# An antibody Fv against an ArdC-like ssDNA-binding domain

The starting design is an antibody Fv modelled against a helix and a nearby strand of an ArdC-like ssDNA-binding domain-containing protein from Bacillaceae.

Target sequence: MATNYQLIEEACMMINFDYDGTNLKTFNEWANAGYIVKKGEKAFLTVDLWKPFVKKLTDKDGNPEIDEKTGKQKEEKRFMLKTSHLFTADQVEKGVLKKRTKKKTTVKKRTYQKKSA

Starting design: VH: QVQLQQSGPRLVRPSQTLSLTCAISGDSVSSSDAAWSWIRQSPSRGLEWLGRTFYYNGWRNDYAVSVKSRITVNPDTSRNQFTLQLNSVTPEDTALYYCARMPLSFSRSSKDYREYWGQGTLVTVSS VL: QSALTQPASVSGSPGQSITISCTGTSSDVGDLKVLNWYQQHPDKAPKVLLYEASKRPSGVSSRFSGSKSGNTASLTISGLQAEDQADYHCSSLIKKLQLVFGGGTKLTVL

Backbone model:
């Protein structure tokens, strides 16, 4: 079972790019590191990577399966391959993402709405 | 549909430069979805990858160690083709030469893996 | 002395299964990465049968299957048919973008 590091490394070998574990990150990973992707940049590498998600469990009848100790529906952590867009250090600049809105609306992914100057 | 059409001489004298051309239809030589490769085949060495050119955030070249000192692979965006130049040939360079489009696919979700090969050019290096 | 070793020939009868191996022969090869299998009929260019060791492009029969463990890969052809008589090549990407081919295996269908 290949790790995300191995998946990125193998893709980088195909284009002869020296991957070091830190020099390719998603938009959000760069944001968490204090960088934003420059306006107009396209992903350097697009690759399928493992992403975690939580499956809420149901019994045979389709009812929520309840953990008796917590009173909450049982959950199972799983991983799925999802297409991911990775950017190099040359494609980013120091900056901070702005949250789009804080009113009671559907939760949105953090997205850069304008570039930092 | 992608098609590759090869052209070039079939006889080359020792010490000269072997030059072959591969014309592309159905795709662009500047596409970042593929690399443009030369491969040769001979009874004594079998299939032998020689090198490639491709555009991926700039033009890139990779060459087999065995020919790295003598080989150049160049794109020609205006004619939508790519070329092989192999300098200082000897009779050991006699082979069937292929050009090929080899995909650079890193997403498994929707793209079918396909290689496209030219028909081959038998090049004899002889006095 | 290719960096990838294949048997020179194998044979089988119609309906049988056969396996062709592809083994890295030096420390420079390491694990076989980006491994492909090709079928080549006489006077034709090679055709991809499998990519990434075991994946089939569309249009390739499920009779062709592949596996890889460490520095050895295997191509298995089940339900052998006369048209399977051909040369079979493996290829692998090794250090600093050197694409190498095995020496090839001639399959004879008896």
């Amino acid at each position: 079972m290949a790790t995300n590091y191995q998946l990125i490394e193998e893709a980088c070998m195909m284009i002869n790019f020296d991957y070091d574990g830190t020099n390719l990150k998603t938009f959000n990973e760069w944001a968490n590191a204090g960088y934003i992707v420059k306006k107009g940049e396209k992903a350097f590498l697009t690759v399928d990577l493992w992403k975690p998600f939580v499956k809420k469990l149901t019994d045979k009848d389709g009812n929520p399966e309840i953990d008796e100790k917590t009173g909450k529906q049982k959950e199972e952590k799983r991983f799925m391959l999802k297409t991911s867009h990775l950017f190099t250090a040359d494609q980013v600049e120091k900056g901070v993402l702005k949250k789009r809105t804080k009113k009671k609306t559907t939760v949105k992914k953090r997205t850069y709405q304008k570039k930092s100057a | 549909q992608v098609q590759l059409q090869q052209s070039g001489p079939r006889l080359v004298r020792p010490s000269q430069t072997l030059s072959l051309t591969c014309a592309i239809s159905g795709d662009s030589v500047s596409s970042s979805d593929a690399a443009w490769s030369w491969i040769r085949q001979s009874p004594s060495r079998g299939l032998e990858w020689l090198g490639r050119t491709f555009y991926y955030n700039g033009w890139r070249n990779d060459y087999a160690v065995s020919v790295k000192s003598r080989i150049t692979v160049n794109p020609d965006t205006s004619r939508n083709q790519f070329t092989l130049q192999l300098n200082s040939v000897t009779p050991e360079d006699t082979a069937l030469y292929y050009c090929a489009r080899m995909p650079l696919s890193f997403s498994r979700s929707s793209k079918d893996y396909r290689e496209y090969w030219g028909q081959g050019t038998l090049v004899t290096v002889s006095s | 002395q290719s960096a990838l070793t294949q048997p020179a020939s194998v044979s089988g009868s119609p309906g049988q299964s056969i396996t062709i191996s592809c083994t890295g022969t030096s420390s420079d090869v390491g694990d076989l990465k980006v491994l492909n299998w090709y079928q080549q009929h006489p006077d034709k260019a090679p055709k991809v049968l499998l990519y990434e060791a075991s994946k089939r492009p569309s249009g390739v029969s499920s009779r062709f299957s592949g596996s890889k463990s460490g520095n050895t890969a295997s191509l298995t052809i089940s339900g052998l048919q006369a048209e399977d008589q051909a040369d079979y090549h493996c290829s692998s990407l090794i250090k600093k973008l050197q694409l190498v081919f095995g020496g090839g295996t001639k399959l004879t269908v008896l």

Numbering is sequential along each chain, and binder residues are labelled heavy or light. On the target's helix, M13, M14 and I15 form a nonpolar patch shared by the heavy and light loops, with polar N16 just beyond. Along the target's strand, F44 meets CDR-H2, while L45, V47 and neighbouring D48 meet CDR-H3.

All structures and effects here are computed, not measured, with each outcome drawn from comparing the scores of predicted interfaces. Each variant is built on and judged against the incumbent, the best design so far.

## The heavy loops along the strand

The first variant combines heavy Y56F, F106Y and S107D. Heavy Y56 lies against target I15 and F44 and hydrogen-bonds to the F44 backbone. Heavy F106 touches target A11, M14, I15, L45 and V47, and both its backbone and heavy S107 hydrogen-bond to target D48. The variant ranks lower than the start. It cannot be placed reliably on the target, so contacts do not reveal which mutation is responsible.

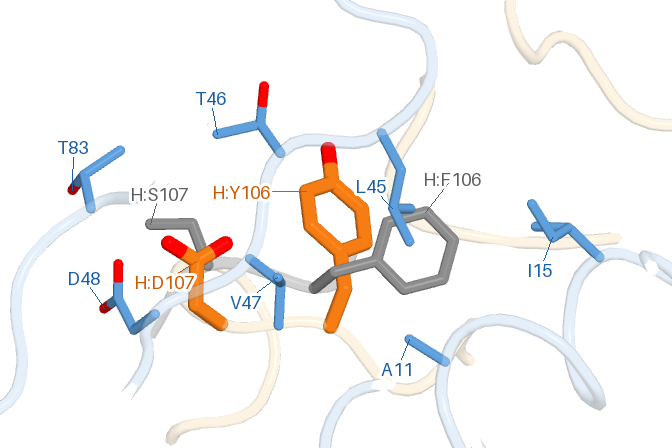
Heavy F106Y and S107D, with old side chains gray, new ones orange, and target residues including I15, V47 and D48 blue. Only one of the repeated predictions is pictured each time, with dashes for its possible hydrogen bonds; the text counts only contacts that most of the models share.

Heavy Y56F and F106Y are next tried without the serine mutation, altering the same contacts around target I15 and F44. Predicted affinity decreases, and the placement is again uncertain. The aspartate is therefore not needed for a loss. Removing a hydrogen-bonding hydroxyl at heavy 56 could be costly, as could adding one to the nonpolar surroundings of heavy 106.

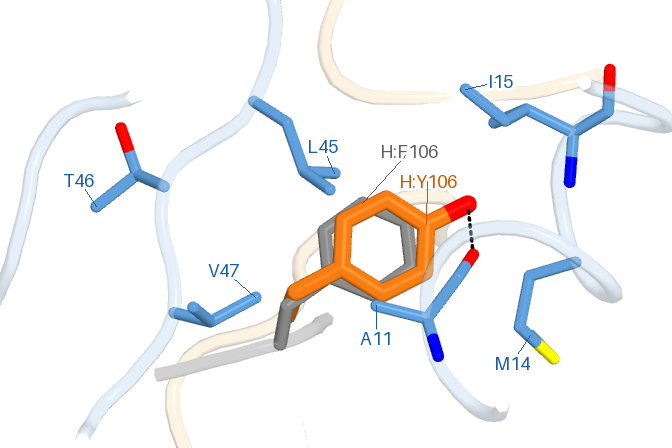
Heavy F106Y among target A11, M14, I15, L45 and V47.

Heavy L104T and F106P replace two side chains that both touch target M14 and I15. The pair is expected to hurt, and the start remains the incumbent. No dependable geometry emerges, but both mutations reduce nonpolar surface, and proline also restricts the backbone and removes its amide hydrogen.

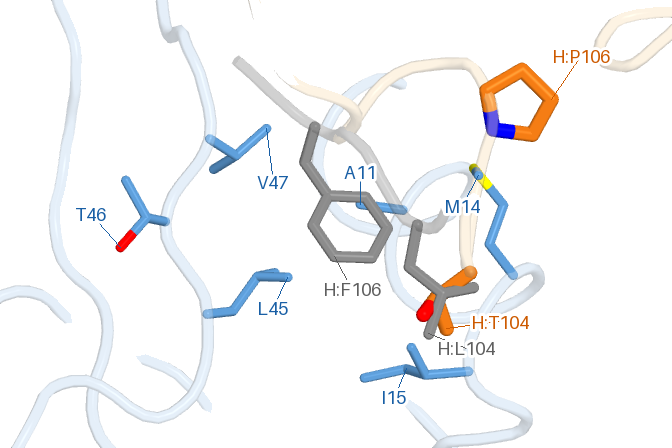
Heavy L104T and F106P, overlaid on the earlier pose beside target M14, I15, L45 and V47.

Heavy N57W puts a large aromatic ring where asparagine rests against target F44. This variant ranks higher and becomes the incumbent. Tryptophan keeps that contact and reaches target K42, probably because its broad face can cover both a phenyl ring and the carbon stretch of a lysine. Elsewhere, heavy S107 gains contact with target T46, and light V34 with target E10.

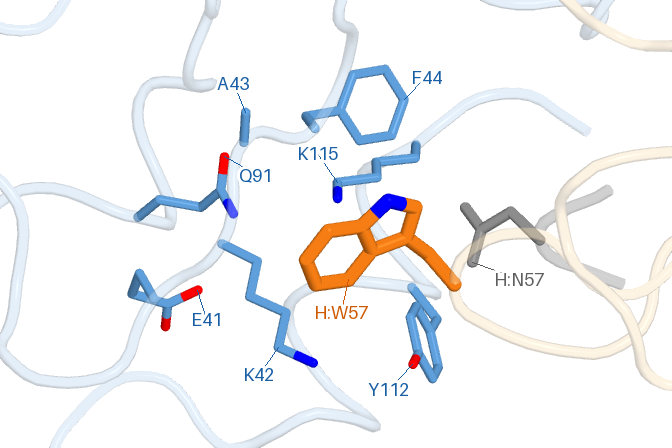
Heavy N57W near target K42, A43 and F44.

## CDR-L3 at the end of the helix

Light L97S replaces a leucine that touches target M14 and N16 in the incumbent. Predicted affinity is about the same, so leucine stays. The pose shifts, and serine gives up M14 while remaining against N16 and hydrogen-bonding to it. Heavy S107 loses target T46. The polar gain may roughly offset the lost packing.

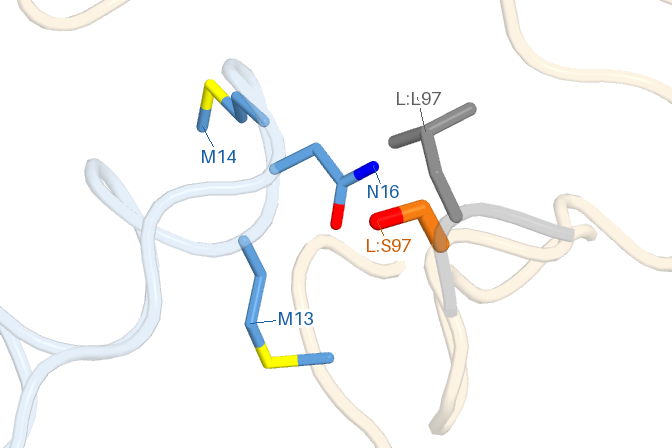
Light L97S beside target M13, M14 and N16.

Light L93V shortens the side chain lying against target M13 and M14. The result ranks far lower, with no trustworthy placement. Valine is still nonpolar, so the likely problem is shape: it branches next to the backbone and lacks leucine's reach.

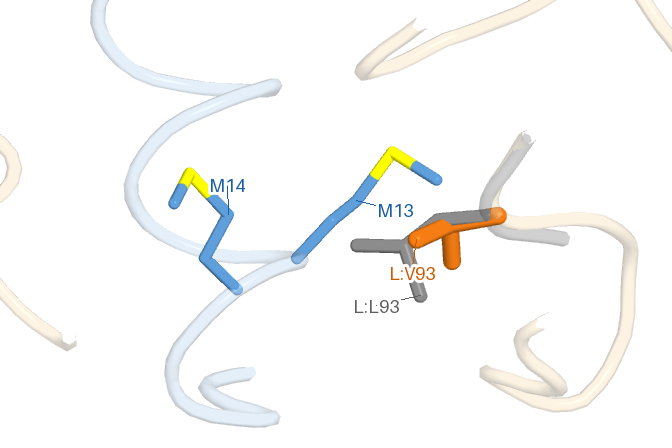
Light L93V, superimposed on the earlier pose with target M13 and M14.

Light L93N offers those same methionines a polar amide. It is inferior to the incumbent by the score, though less severely than valine. Asparagine only grazes target M13 and M14. It branches at the same carbon as leucine, which may make it easier to accommodate than valine, while its polarity suits the patch poorly.

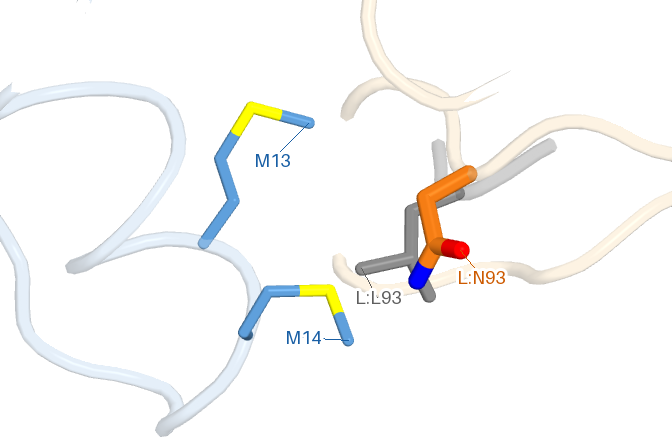
Light L93N facing target M13 and M14.

## CDR-H2 and CDR-L3 around target M14 to N16

Heavy G58Q changes a position with no persistent target contact, and light L97G removes the side chain touching target M14 and N16. Predicted affinity increases, and both mutations join heavy W57 in the incumbent. The glycine backbone hydrogen-bonds to target N16, while the glutamine finds no lasting partner. Heavy F106 loses target M14 and V47, and heavy S107 loses target T46. These contacts do not readily explain the gain, and neither mutation can be credited alone.

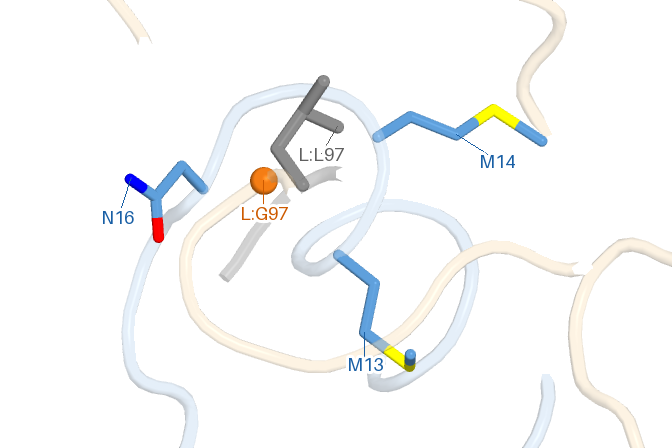
Light L97G next to target M13, M14 and N16.

The next variant pairs heavy R52W with light L93N. The arginine hydrogen-bonds to the backbone of target M14, and the leucine touches target M13 and M14. Predicted affinity is much lower, and the complex has no well-defined arrangement. Light L93N was unfavorable alone, and replacing a flexible hydrogen-bond donor with a bulky ring plausibly adds to the cost.

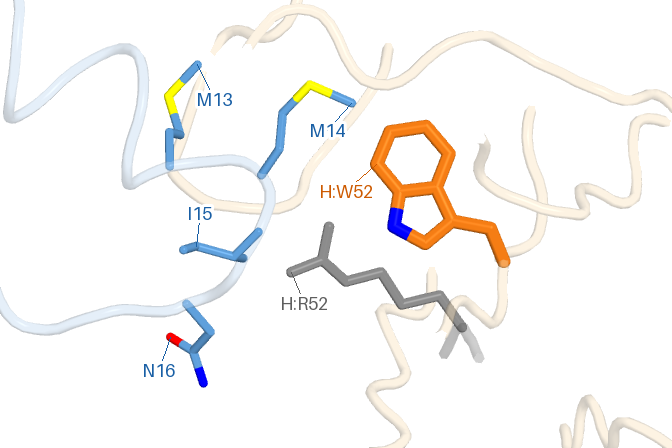
Heavy R52W near target M13, M14, I15 and N16.

Heavy Y56V removes the ring and hydroxyl that engage target I15 and F44, while light K95F replaces a lysine that only brushes target M13. Together they are expected to hurt greatly. The prediction settles on no clear placement. Losing tyrosine is the likelier cause, given its contacts, but the mutations are not separated.

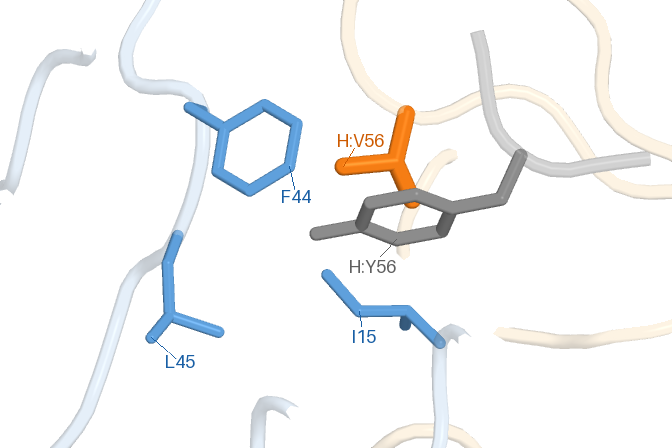
Heavy Y56V beside target I15, F44 and L45.

Heavy R52V changes only the arginine that bonds to the target M14 backbone. Predicted affinity decreases sharply. There is no reliable structure to inspect, but this variant does isolate the position. Valine is short and its side chain cannot donate a hydrogen bond, suggesting that arginine's reach and polar tip matter.

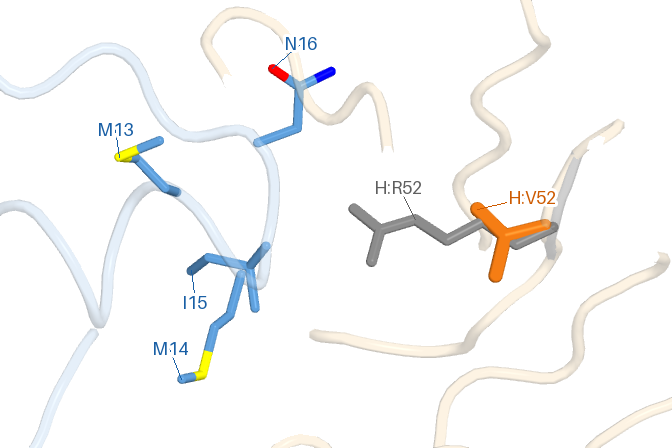
Heavy R52V, laid over the earlier pose near target M14, I15 and N16.

Heavy Y56L again changes the tyrosine at target I15 and F44, this time with light K96N, at a position in marginal contact with target N16. The variant is far inferior by the score. Leucine still touches I15 and F44, but the backbone hydrogen bond is gone. The asparagine remains marginal, and heavy R108 loses packing against target D48. Every variant lacking heavy Y56 ranks lower, which suggests that nonpolar contact alone is insufficient there, although each carries other mutations.

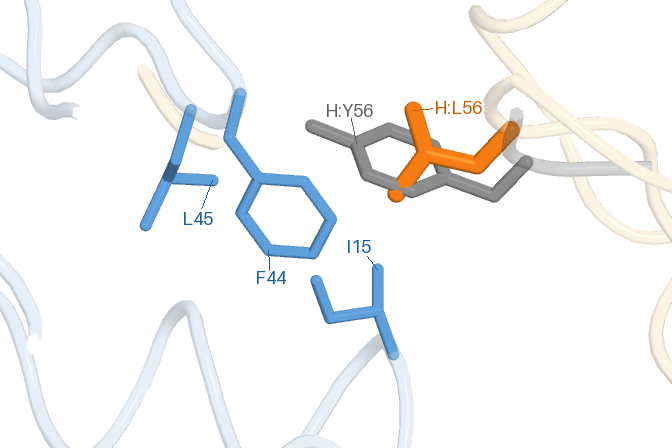
Heavy Y56L with target I15, F44 and L45.

Heavy Y55A truncates a residue with no consistent target contact, and light G97Q adds a side chain where the glycine backbone bonds to target N16. This combination ranks far lower and cannot be positioned with confidence, leaving the cause open. Heavy Y55 might support the shape of CDR-H2, or glutamine might disturb CDR-L3.

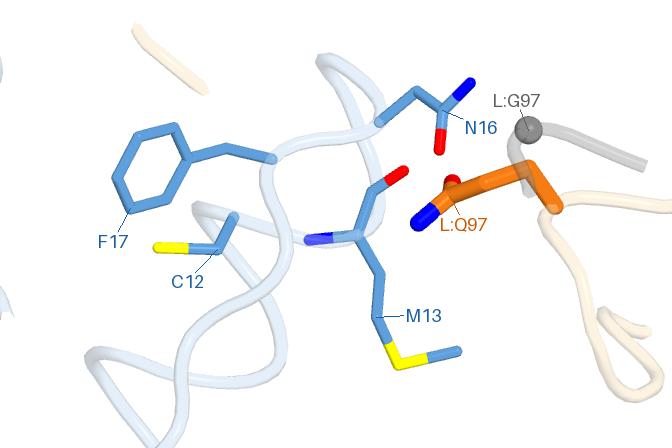
Light G97Q, overlaid on the earlier pose near target C12, M13, N16 and F17.

Heavy F54L, heavy Q58G and light G97Y come together. The phenylalanine touches target I15, the glutamine has no regular partner, and the glycine bonds to target N16. Predicted affinity is higher, making this the incumbent. Light Y97 lies against target M14 and N16, heavy L54 only skims I15, and the restored heavy G58 still makes no stable contact. Heavy F106 regains target M14, while heavy R108 loses packing against target D48. Better coverage of M14 may explain the gain, though no mutation is isolated.

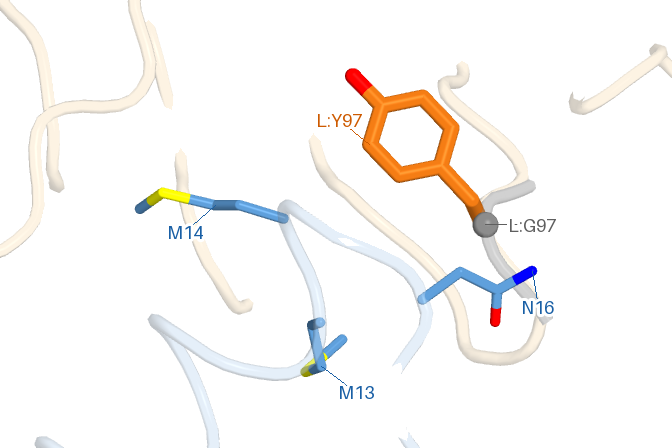
Light G97Y beside target M13, M14 and N16.

## The interface as a whole

This last variant is the best overall, differing from the start by heavy F54L, heavy N57W and light L97Y. It ranks far higher than the start, and its interface is predicted with moderate confidence.

Final design: VH: QVQLQQSGPRLVRPSQTLSLTCAISGDSVSSSDAAWSWIRQSPSRGLEWLGRTLYYWGWRNDYAVSVKSRITVNPDTSRNQFTLQLNSVTPEDTALYYCARMPLSFSRSSKDYREYWGQGTLVTVSS VL: QSALTQPASVSGSPGQSITISCTGTSSDVGDLKVLNWYQQHPDKAPKVLLYEASKRPSGVSSRFSGSKSGNTASLTISGLQAEDQADYHCSSLIKKYQLVFGGGTKLTVL

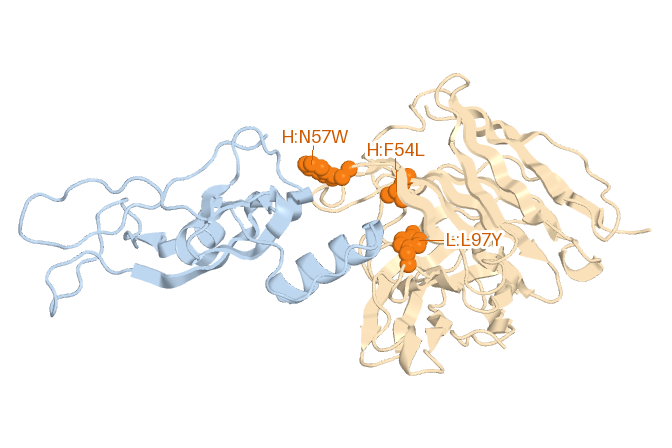
The final complex, with the target pale blue, the binder pale orange, and side chains that differ from the start as orange spheres.

The predictions favor well-fitted nonpolar cover over target M13, M14 and I15, supplied by leucine at light 93 and, on evidence from combined mutations, leucine at heavy 104 and phenylalanine at heavy 106. They also favor side chains that hydrogen-bond to the target's backbone: heavy R52 at M14, and the aromatic heavy Y56 and W57, both of which bond to and lie against F44 in the final model.

At the rim, heavy D62 hydrogen-bonds to target N16, light K33 forms a salt bridge with target E9, and light V34 touches target E10 and M14, though none is tested by mutation. Light 97 appears more permissive, with glycine and tyrosine each present in a higher-ranking variant.

The predictions argue against shortening light L93 or making it polar, and against replacing heavy R52 with a nonpolar residue. Less directly, they disfavor removing the hydroxyl of heavy Y56 or putting polar residues or proline into the nonpolar contacts of CDR-H3.